Side-chain substitutions at the interface of a nanobody with quinol monooxygenase YgiN

The starting design was a 124-residue nanobody (VHH), set against quinol monooxygenase YgiN from Prevotella so that all three of its complementarity-determining regions (CDRs) met the target.

Target sequence: MVRVNSMFNVKDEADAQQVKQMARQLIEQSRLEEGNLSYDLFQGSTPTCLLFCETWLDNDAFKAHVASQHYTTIMPKIQKLIVGNKDLKIFEYE

Starting design: EVQLVESGGGVVQPGRSLRLSCAASGFTFSRSKLHWVRQAPGKGLEWIGNINFLGTARYNPSLKSLVTISRDDSTNTLYLQMNSLRAEDTAIYYCAKAKYLGAALLDDPSDYYWGKGTLVTVSS

Backbone model:
């Protein structure tokens, strides 16, 4: 299985809410993918810190997600609101 | 060849329960995510829910109190239990399986294998 944690900051709470709104469709569509086991967006300890937490069957499932229509359409819009670098951690297990 | 065959539809009175079946072949059922979808007359497709190979089901929030999805890997059969049926539940019910890993139903339904559907009519 593959765990993906992607943590990032946005400028302010208004942008955090905009990311949550755009992410609704991304989350819904990603959960429909064959190899998805979980897909969530969390708010961190500060109001402008957000975390995507994802679980995939394997690396092929995650690669297919990144190439998907919903990812390639929605994630660039979210990325425009990110301040600084995104902290992406990928863990393989089992 | 992937095949999905729904059954168990028919005419049922409001307030009753109904269990639909989907017999599957042509793929490794025990390793697959499977979906139930319905289409009411003159309406678009409505996703009901799915179940992954671990047996974890996810549901459309508007339907979660009315339906239960289960699977039997020994008979390659997917089930939809529907309770407290209403006239608005009249629809053709389909089971569906993605053709590839990145497919999502709401992106493009043509990326899915579909059964022929089974008609459920809720009528007094």
């Amino acid at each position: 299985m593959v765990r993906v944690n992607s943590m990032f900051n946005v400028k302010d709470e208004a942008d955090a809410q905009q990311v949550k709104q755009m992410a609704r469709q991304l989350i819904e569509q990603s959960r429909l993918e064959e190899g998805n086991l979980s897909y969530d967006l969390f708010q961190g300890s500060t109001p402008t810190c957000l975390l995507f937490c994802e679980t995939w069957l394997d690396n092929d499932a995650f690669k297919a997600h990144v190439a998907s229509q919903h990812y390639t359409t929605i994630m660039p819009k979210i990325q425009k609101l990110i301040v600084g670098n995104k902290d992406l951690k990928i863990f393989e297990y089992e | 060849e992937v095949q999905l065959v729904e059954s168990g539809g028919g005419v049922v009175q409001p307030g009753r329960s109904l269990r639909l079946s989907c017999a599957a072949s042509g793929f490794t059922f025990s390793r697959s995510k499977l979906h139930w979808v319905r289409q009411a007359p003159g309406k678009g497709l409505e996703w009901i829910g799915n179940i992954n190979f671990l047996g974890t089901a996810r549901y459309n929030p508007s339907l979660k109190s009315l339906v239960t999805i289960s699977r039997d890997d020994s008979t390659n059969t997917l089930y939809l239990q529907m309770n407290s049926l209403r006239a608005e539940d009249t629809a053709i019910y389909y089971c569906a399986k993605a053709k590839y890993l990145g497919a999502a139903l709401l992106d493009d339904p043509s990326d899915y294998y579909w059964g022929k559907g089974t008609l459920v009519t809720v009528s007094s």

Residues are numbered sequentially along each chain, without an antibody numbering scheme. All structures and effects reported here were predicted by a structural model and, though plausible, remain unverified.

The interface centred on the target loop from Glu33 to Asn36. Binder Lys33 hydrogen-bonded to the backbone of target Arg31, Glu33 and Asn36, and joined binder Lys97 and Leu101 in holding target Glu34. Binder His35, Trp47 and Ala104 gathered around target Leu32, while binder Phe53 covered target Leu37 and Leu57. Further along CDR3, Leu106 and Asp107 reached the target helices bearing Gln29 and His70.

(1) The first variant carried tyrosine in place of Asn52, which grazed target Leu37 from CDR2, and arginine in place of Leu101, which lay against target Glu34 and Asp60. What these substitutions produced was much weaker predicted binding. The variant could not be placed reliably, leaving no contacts to explain the loss, and the starting design was kept.

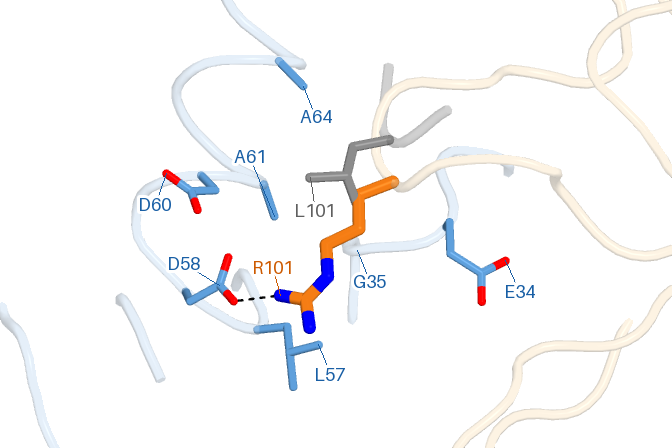
Arginine in place of Leu101 near target Glu34, Asp58 and Asp60, with the old side chain gray, the new one orange and target residues blue. The close-ups each come from a single predicted structure, whose polar contacts are dashed; the discussion ignores those that don't recur across predictions.

(2) Lysine was put in place of His35, tyrosine in place of Arg58 and arginine in place of Lys97. The old residues met target Leu32, Arg31 and Glu34, respectively. Modelling suggested that the binder lost affinity, and the variant was dropped. Lys35 took over the salt bridge to target Glu34 and Tyr58 rested on target Arg31 and Ser38, but Arg97 had no stable partner. The loss of two hydrogen bonds from the binder's backbone to Glu34 may have outweighed the gains.

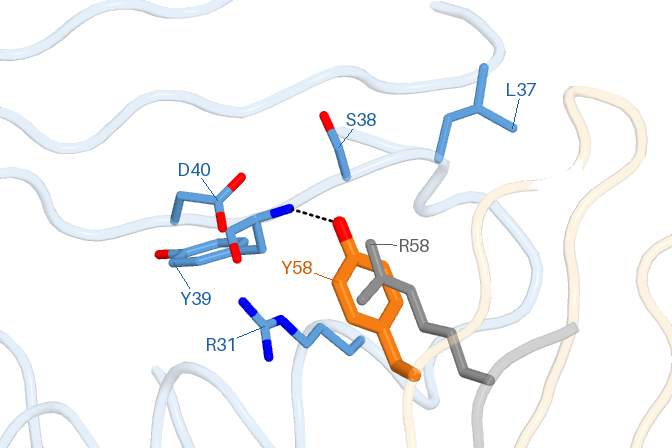
Tyrosine in place of Arg58, near target Arg31 and Ser38.

(3) CDR3 received proline in place of Ala98, serine in place of Ala103 and isoleucine in place of Leu106. Both alanines had brushed the target around Glu34, and the leucine lay against target Gln29. The predicted outcome for binding was a steep decline, leaving the starting design ahead. No dependable complex emerged, possibly because proline restricted the shape of CDR3.

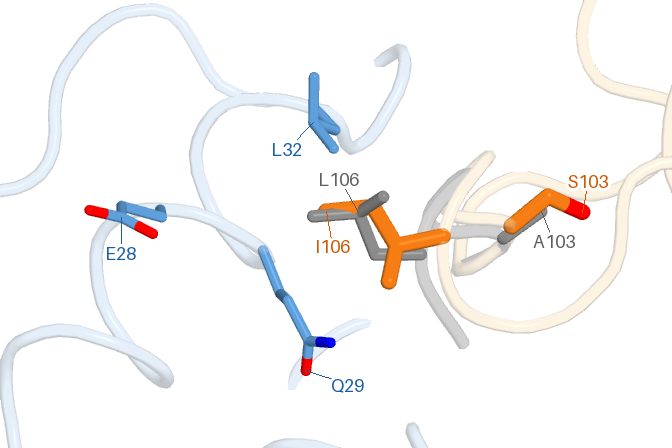
Isoleucine in place of Leu106 and serine in place of Ala103, near target Gln29 and Leu32.

(4) This variant had glycine in place of Ser32, serine in place of Asn52 and threonine in place of Tyr112, residues in marginal contact with target Glu34, Leu37 and Leu32, respectively. The result was far weaker predicted binding, and none was kept. The binding mode became uncertain, which such slight original contacts did not explain.

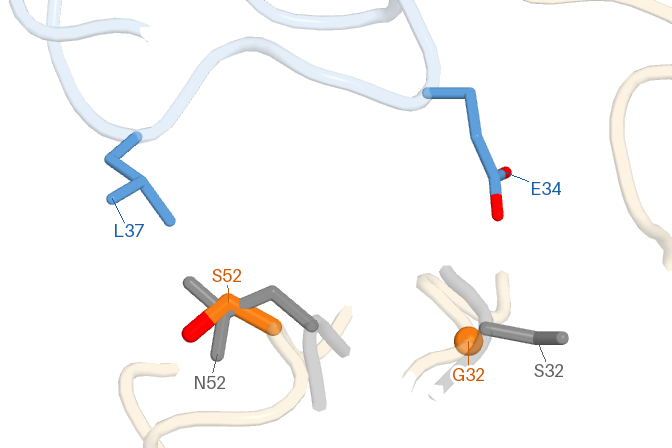
Serine in place of Asn52 and glycine in place of Ser32, near target Leu37 and Glu34.

(5) Lysine was introduced in place of Ser32, isoleucine in place of Thr56 and glycine in place of Ala104. The serine had grazed target Glu34, the threonine lacked a steady partner, and the alanine rested on target Gln29 and Leu32. Modelling suggested that the binder gained affinity, and this became the best design so far. Lys32 lay against target Glu34, Ile56 remained free, and Lys97 lost its salt bridge. Gly104 itself touched little, but the backbone of binder Leu105 and Leu106 now hydrogen-bonded to target Gln29, and binder Tyr112 to the backbone of target Leu32. Glycine may have let CDR3 settle differently, although its contribution was not isolated.

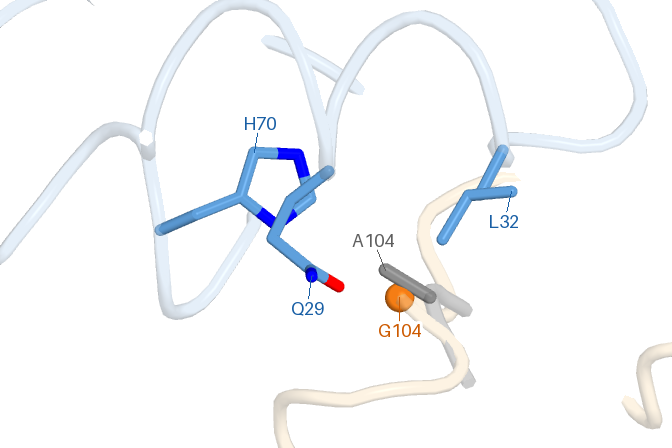
Glycine in place of Ala104, near target Gln29, Leu32 and His70.

(6) That design was given tyrosine in place of Asn52, at the edge of target Leu37, and tyrosine in place of Asp107, which hydrogen-bonded to the side chain and backbone of target His70. The computed outcome was a decline in binding, and neither was retained. Tyr52 bonded to the backbone of target Glu34, while Tyr107 leaned on target Gln29, Gln69 and His70 without the aspartate's hydrogen bonds, a likely cost.

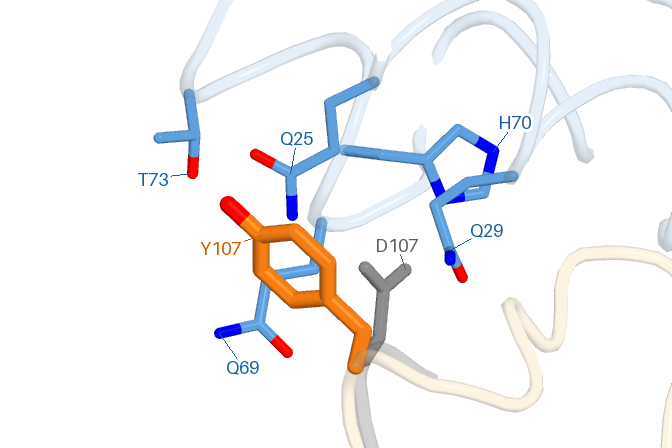
Tyrosine in place of Asp107, near target Gln29, Gln69 and His70.

(7) Next came isoleucine in place of Gly102, isoleucine in place of Leu105 and arginine in place of Tyr112. The glycine skirted target Glu33, Ala64, Ser68 and His70, and the others hydrogen-bonded to target Gln29 and Leu32, respectively. What this produced was much weaker predicted binding, and the variant was discarded. It had no reliable placement, perhaps because a branched side chain crowded the glycine's site.

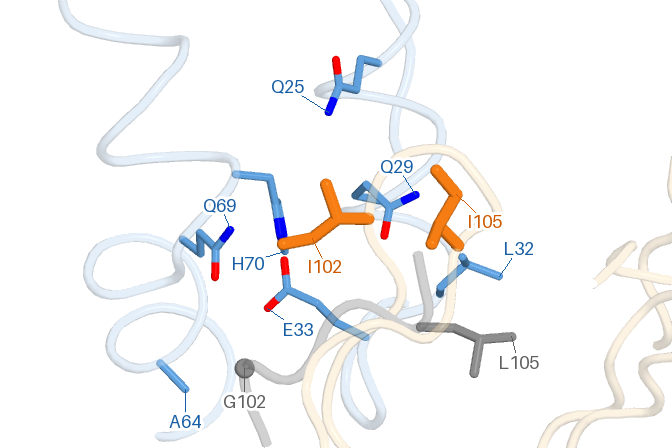
Isoleucine in place of both Gly102 and Leu105, overlaid on the earlier design's pose near target Gln29, Glu33 and His70.

(8) Lysine stood in place of Arg58, asparagine in place of Gly102 and lysine in place of Asp107. The arginine had lain against the similarly charged target Arg31, the glycine near target Ala64, and the aspartate on target His70. Modelling suggested a large loss of affinity, so variant 5 remained the best design so far. No trustworthy complex was obtained; charge reversal at position 107 may have disrupted the bonds to His70.

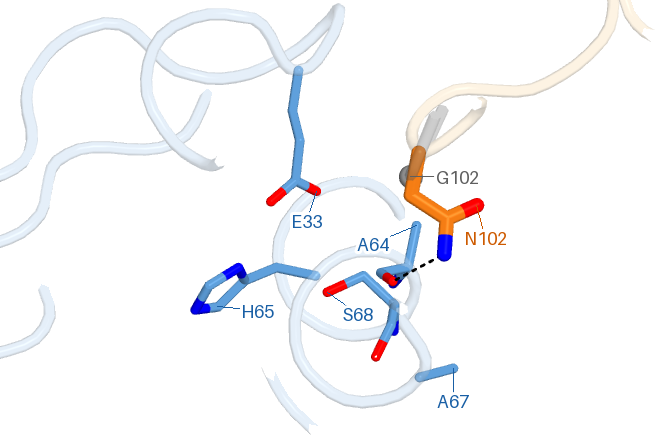
Asparagine in place of Gly102, near target Glu33, Ala64 and Ser68.

(9) The binder received tyrosine in place of Asn52, isoleucine in place of Phe53 and arginine in place of Leu101. The asparagine had grazed target Leu37, the phenylalanine covered target Leu37 and Leu57, and the leucine met target Glu34 and Asp60. The predicted outcome for binding was an improvement, and all three were carried forward. Tyr52 lay along the target from Glu34 to Leu37, hydrogen-bonding to Glu34 and the Gly35 backbone. Ile53 kept contact with target Leu37, and Arg101 formed a salt bridge with target Asp58. Because the same tyrosine and arginine fared badly in variant 1, their value probably depended on the smaller residue at 53, the substitutions from variant 5, or both.

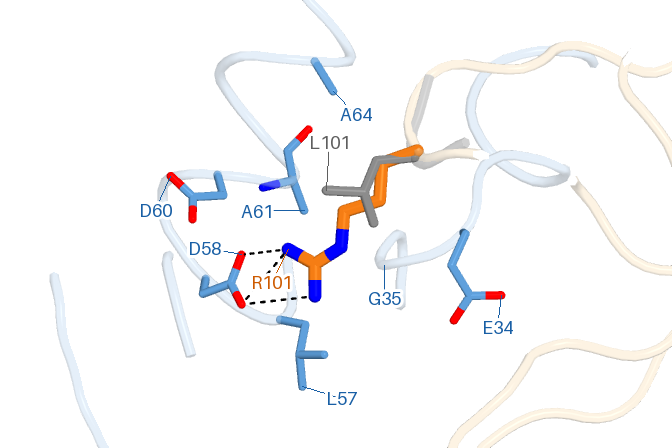
Arginine in place of Leu101, near target Glu34, Asp58 and Ala61.

(10) Histidine was put in place of Tyr52, threonine in place of Arg101 and tyrosine in place of Gly102, altering the residues beside target Gly35, Asp58 and Ala64, respectively. These produced far weaker predicted binding and were dropped. The complex was poorly defined, plausibly because the shorter side chains at 52 and 101 could not reach their predecessors' partners.

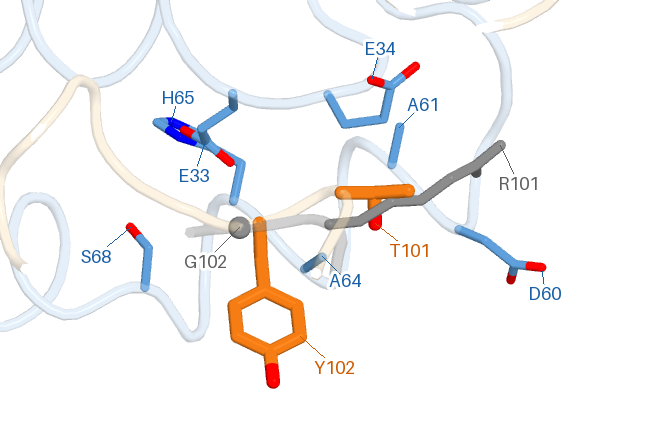
Threonine in place of Arg101 and tyrosine in place of Gly102, overlaid on the earlier design's pose near target Glu34, Ala61 and Ala64.

(11) This variant had asparagine in place of Arg58, which abutted target Arg31, and histidine in place of Asp107, the partner of target His70. Modelling suggested that the binder lost affinity, and variant 9 was retained. Both new residues stayed in contact, but His107 made no hydrogen bonds to His70. Their loss apparently outweighed any relief of repulsion between the arginines.

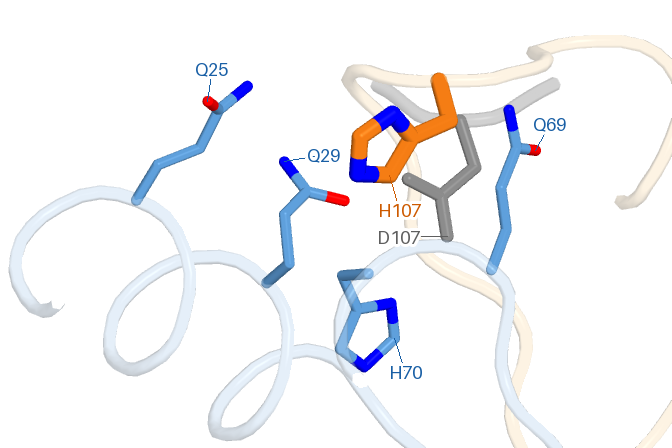
Histidine in place of Asp107, near target Gln69 and His70.

(12) The substitutions were lysine in place of the binder's Arg31, which grazed target Glu34; tyrosine in place of Arg101, which paired with target Asp58; and arginine in place of Gly102, near target Ala64. The computed outcome was a sharp decline in binding, and none was kept. Without a reliable structure, the missing charge at 101 and added bulk at 102 were only possible causes.

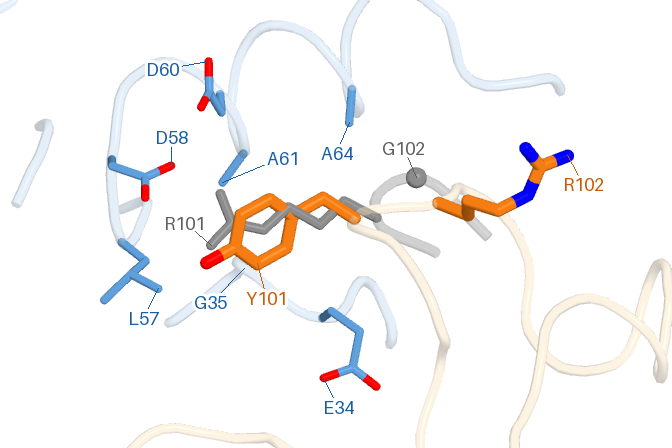
Tyrosine in place of Arg101 and arginine in place of Gly102, near target Glu34, Asp58 and Ala64.

(13) Histidine in place of Tyr52, leucine in place of Arg101 and serine in place of Asp107 changed the partners of target Glu34, Asp58 and His70, respectively. What they produced was much weaker predicted binding, and the variant was set aside. Its position was uncertain, probably because several polar anchors were disturbed together.

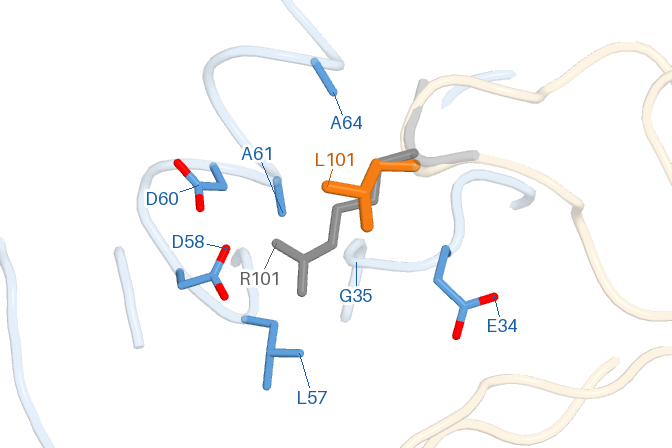
Leucine in place of Arg101, near target Glu34, Asp58 and Asp60.

(14) Asparagine was introduced in place of Lys33, glutamate in place of Arg58 and valine in place of Tyr112. The lysine had gripped the target backbone around Glu33, the arginine adjoined target Arg31, and the tyrosine by now only brushed target Leu32. Modelling suggested that the binder lost much of its affinity, leaving variant 9 ahead. No credible placement was found, although glutamate might have complemented target Arg31. Short, neutral asparagine was probably unable to reproduce the lysine's hydrogen bonds.

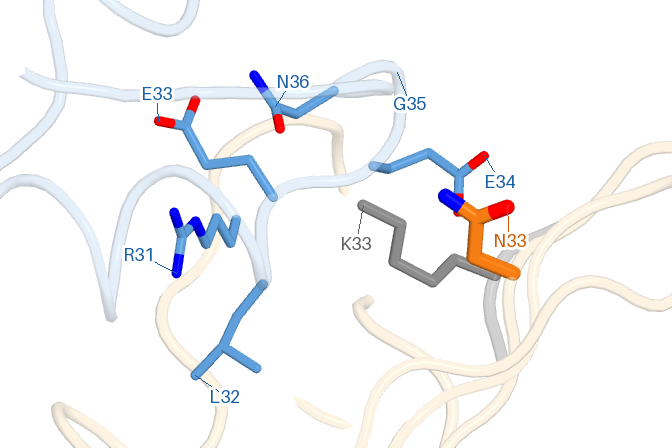
Asparagine in place of Lys33, overlaid on the earlier design's pose near target Arg31, Glu33 and Asn36.

(15) CDR3 received arginine in place of Tyr100, which had no lasting target contact, and lysine in place of Leu106, which lay against target Gln29 and bonded to it through the backbone. The predicted outcome was improved binding, making this the best design so far. Lys106 preserved both interactions, and Arg100 just reached target Glu34. Binder Lys33 and Ile56 gained contact with target Leu32 and Leu37, respectively. Added positive charge may have suited this acidic surface, but the contacts offered no clear explanation.

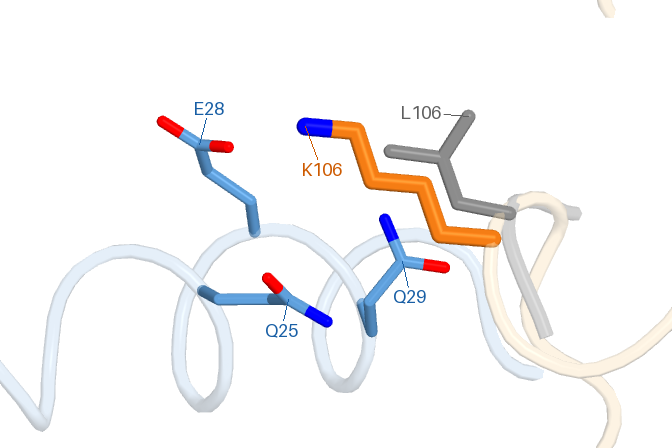
Lysine in place of Leu106, near target Gln25, Glu28 and Gln29.

(16) Leucine was put in place of Tyr52, which spanned target Glu34 to Leu37, and glycine in place of Arg100, which grazed target Glu34. The pair produced far weaker predicted binding and was dropped. Gly100 still brushed Glu34, but Leu52 found no steady partner, and binder Ile53 and Ile56 lost their hold on target Leu37. The tyrosine's ring and hydroxyl had probably helped to seat CDR2 as a whole.

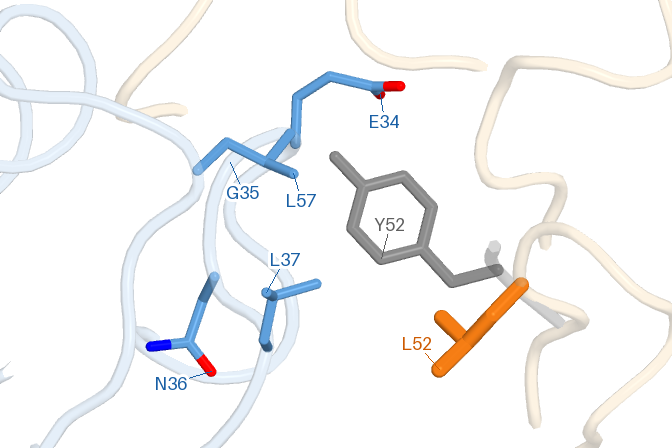
Leucine in place of Tyr52, near target Glu34, Gly35 and Leu37.

(17) This variant carried asparagine in place of Lys32, tryptophan in place of Arg58 and histidine in place of Leu105. The lysine had lightly touched target Glu34, the arginine met target Arg31, and the leucine contacted target Gln29 and Leu32. Modelling suggested a large loss of affinity, and variant 15 was kept. No dependable complex was available to show which substitution was responsible.

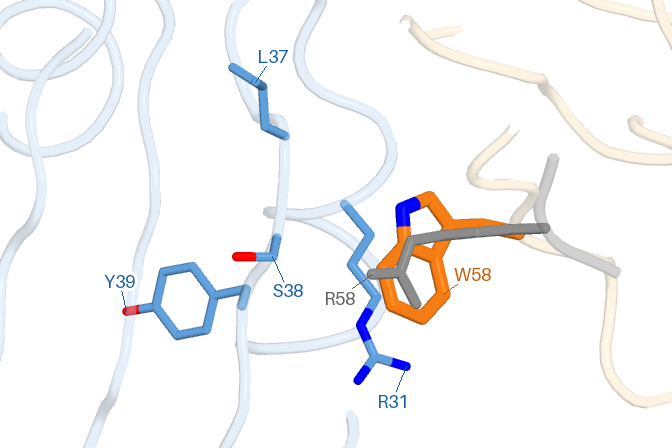
Tryptophan in place of Arg58, near target Arg31, Ser38 and Tyr39.

(18) The binder was given phenylalanine in place of Asn50, which skirted target Arg31 and Leu32, and aspartate in place of Gly102, which skirted target Glu33, Ala64, Ser68 and His70. The computed outcome was a decline in binding, and neither was retained. Phe50 pressed closer to target Arg31 and Leu32, and Asp102 to target Ala64 and Ser68, but binder Tyr52 lost its grip on target Glu34. Filling these spaces may have shifted the central loop contacts.

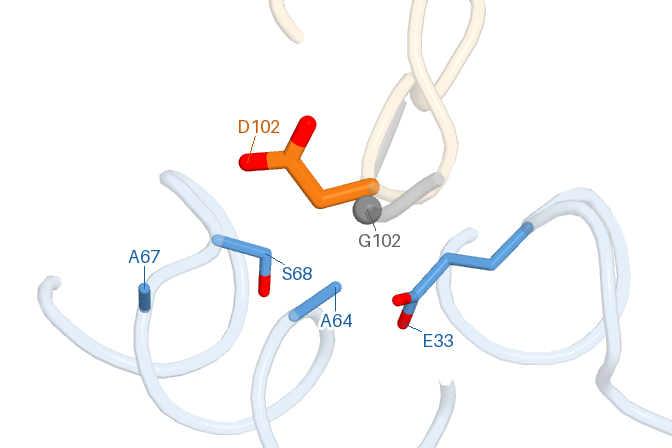
Aspartate in place of Gly102, near target Glu33, Ala64 and Ser68.

(19) Valine stood in place of Ile53, which rested on target Leu37, and methionine in place of Arg101, which paired with target Asp58. What they produced was much weaker predicted binding, and both were dropped. Val53 had no steady contact, and binder Tyr52 again lost target Glu34. Met101 lay against target Glu34 and Ala61 and gained a backbone hydrogen bond, but formed no salt bridge. Both reach at 53 and charge at 101 may have mattered.

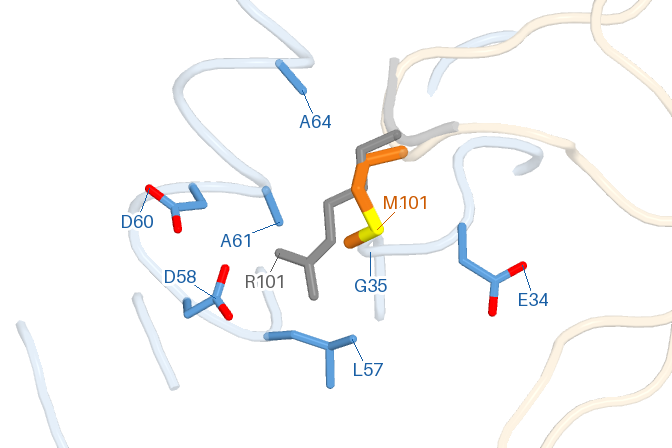
Methionine in place of Arg101, near target Glu34, Asp58 and Ala61.

The best design overall was variant 15, which had a confidently modelled interface and was predicted to bind far better than the start. It combined Lys32, Ile56 and Gly104 from variant 5 and Tyr52, Ile53 and Arg101 from variant 9 with its own Arg100 and Lys106.

Final design: EVQLVESGGGVVQPGRSLRLSCAASGFTFSRKKLHWVRQAPGKGLEWIGNIYILGIARYNPSLKSLVTISRDDSTNTLYLQMNSLRAEDTAIYYCAKAKRRGAGLKDDPSDYYWGKGTLVTVSS

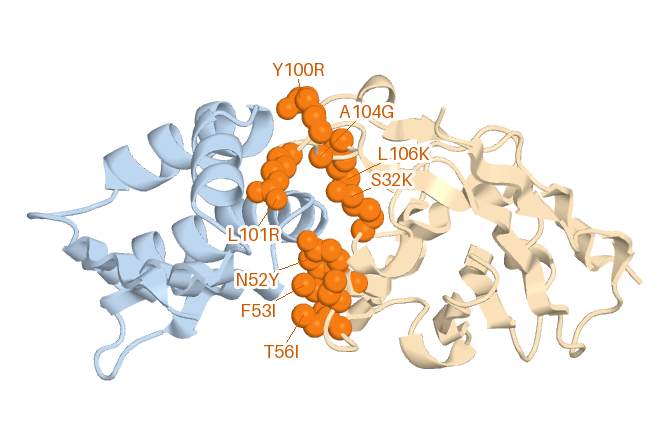
The final complex, with the target pale blue, the binder pale orange and the side chains that differ from the start as orange spheres.

The predictions favoured a binder that held the target's Glu33 to Asn36 loop from several sides: lysine at 33 to bond to its backbone, tyrosine at 52 to lie along it, and arginine at 101 to reach past it to target Asp58. The latter two were favoured in a background containing isoleucine at 53, which joined isoleucine at 56 in covering target Leu37. Binder His35, Trp47 and Leu105 surrounded target Leu32. On the helical flank, the models preferred aspartate at 107 to bond to target His70, and glycine at 104 accompanied a backbone able to bond to target Gln29. Basic residues at 100 and 106 were favoured as a pair.

The predictions disfavoured variants that added a side chain at 102, replaced Lys33 or Asp107, or gave up Tyr52 or Arg101 once established. No variant replacing binder Arg58 improved, despite the like charge of target Arg31 beside it. Since every variant combined substitutions, these preferences for individual positions remain inferences.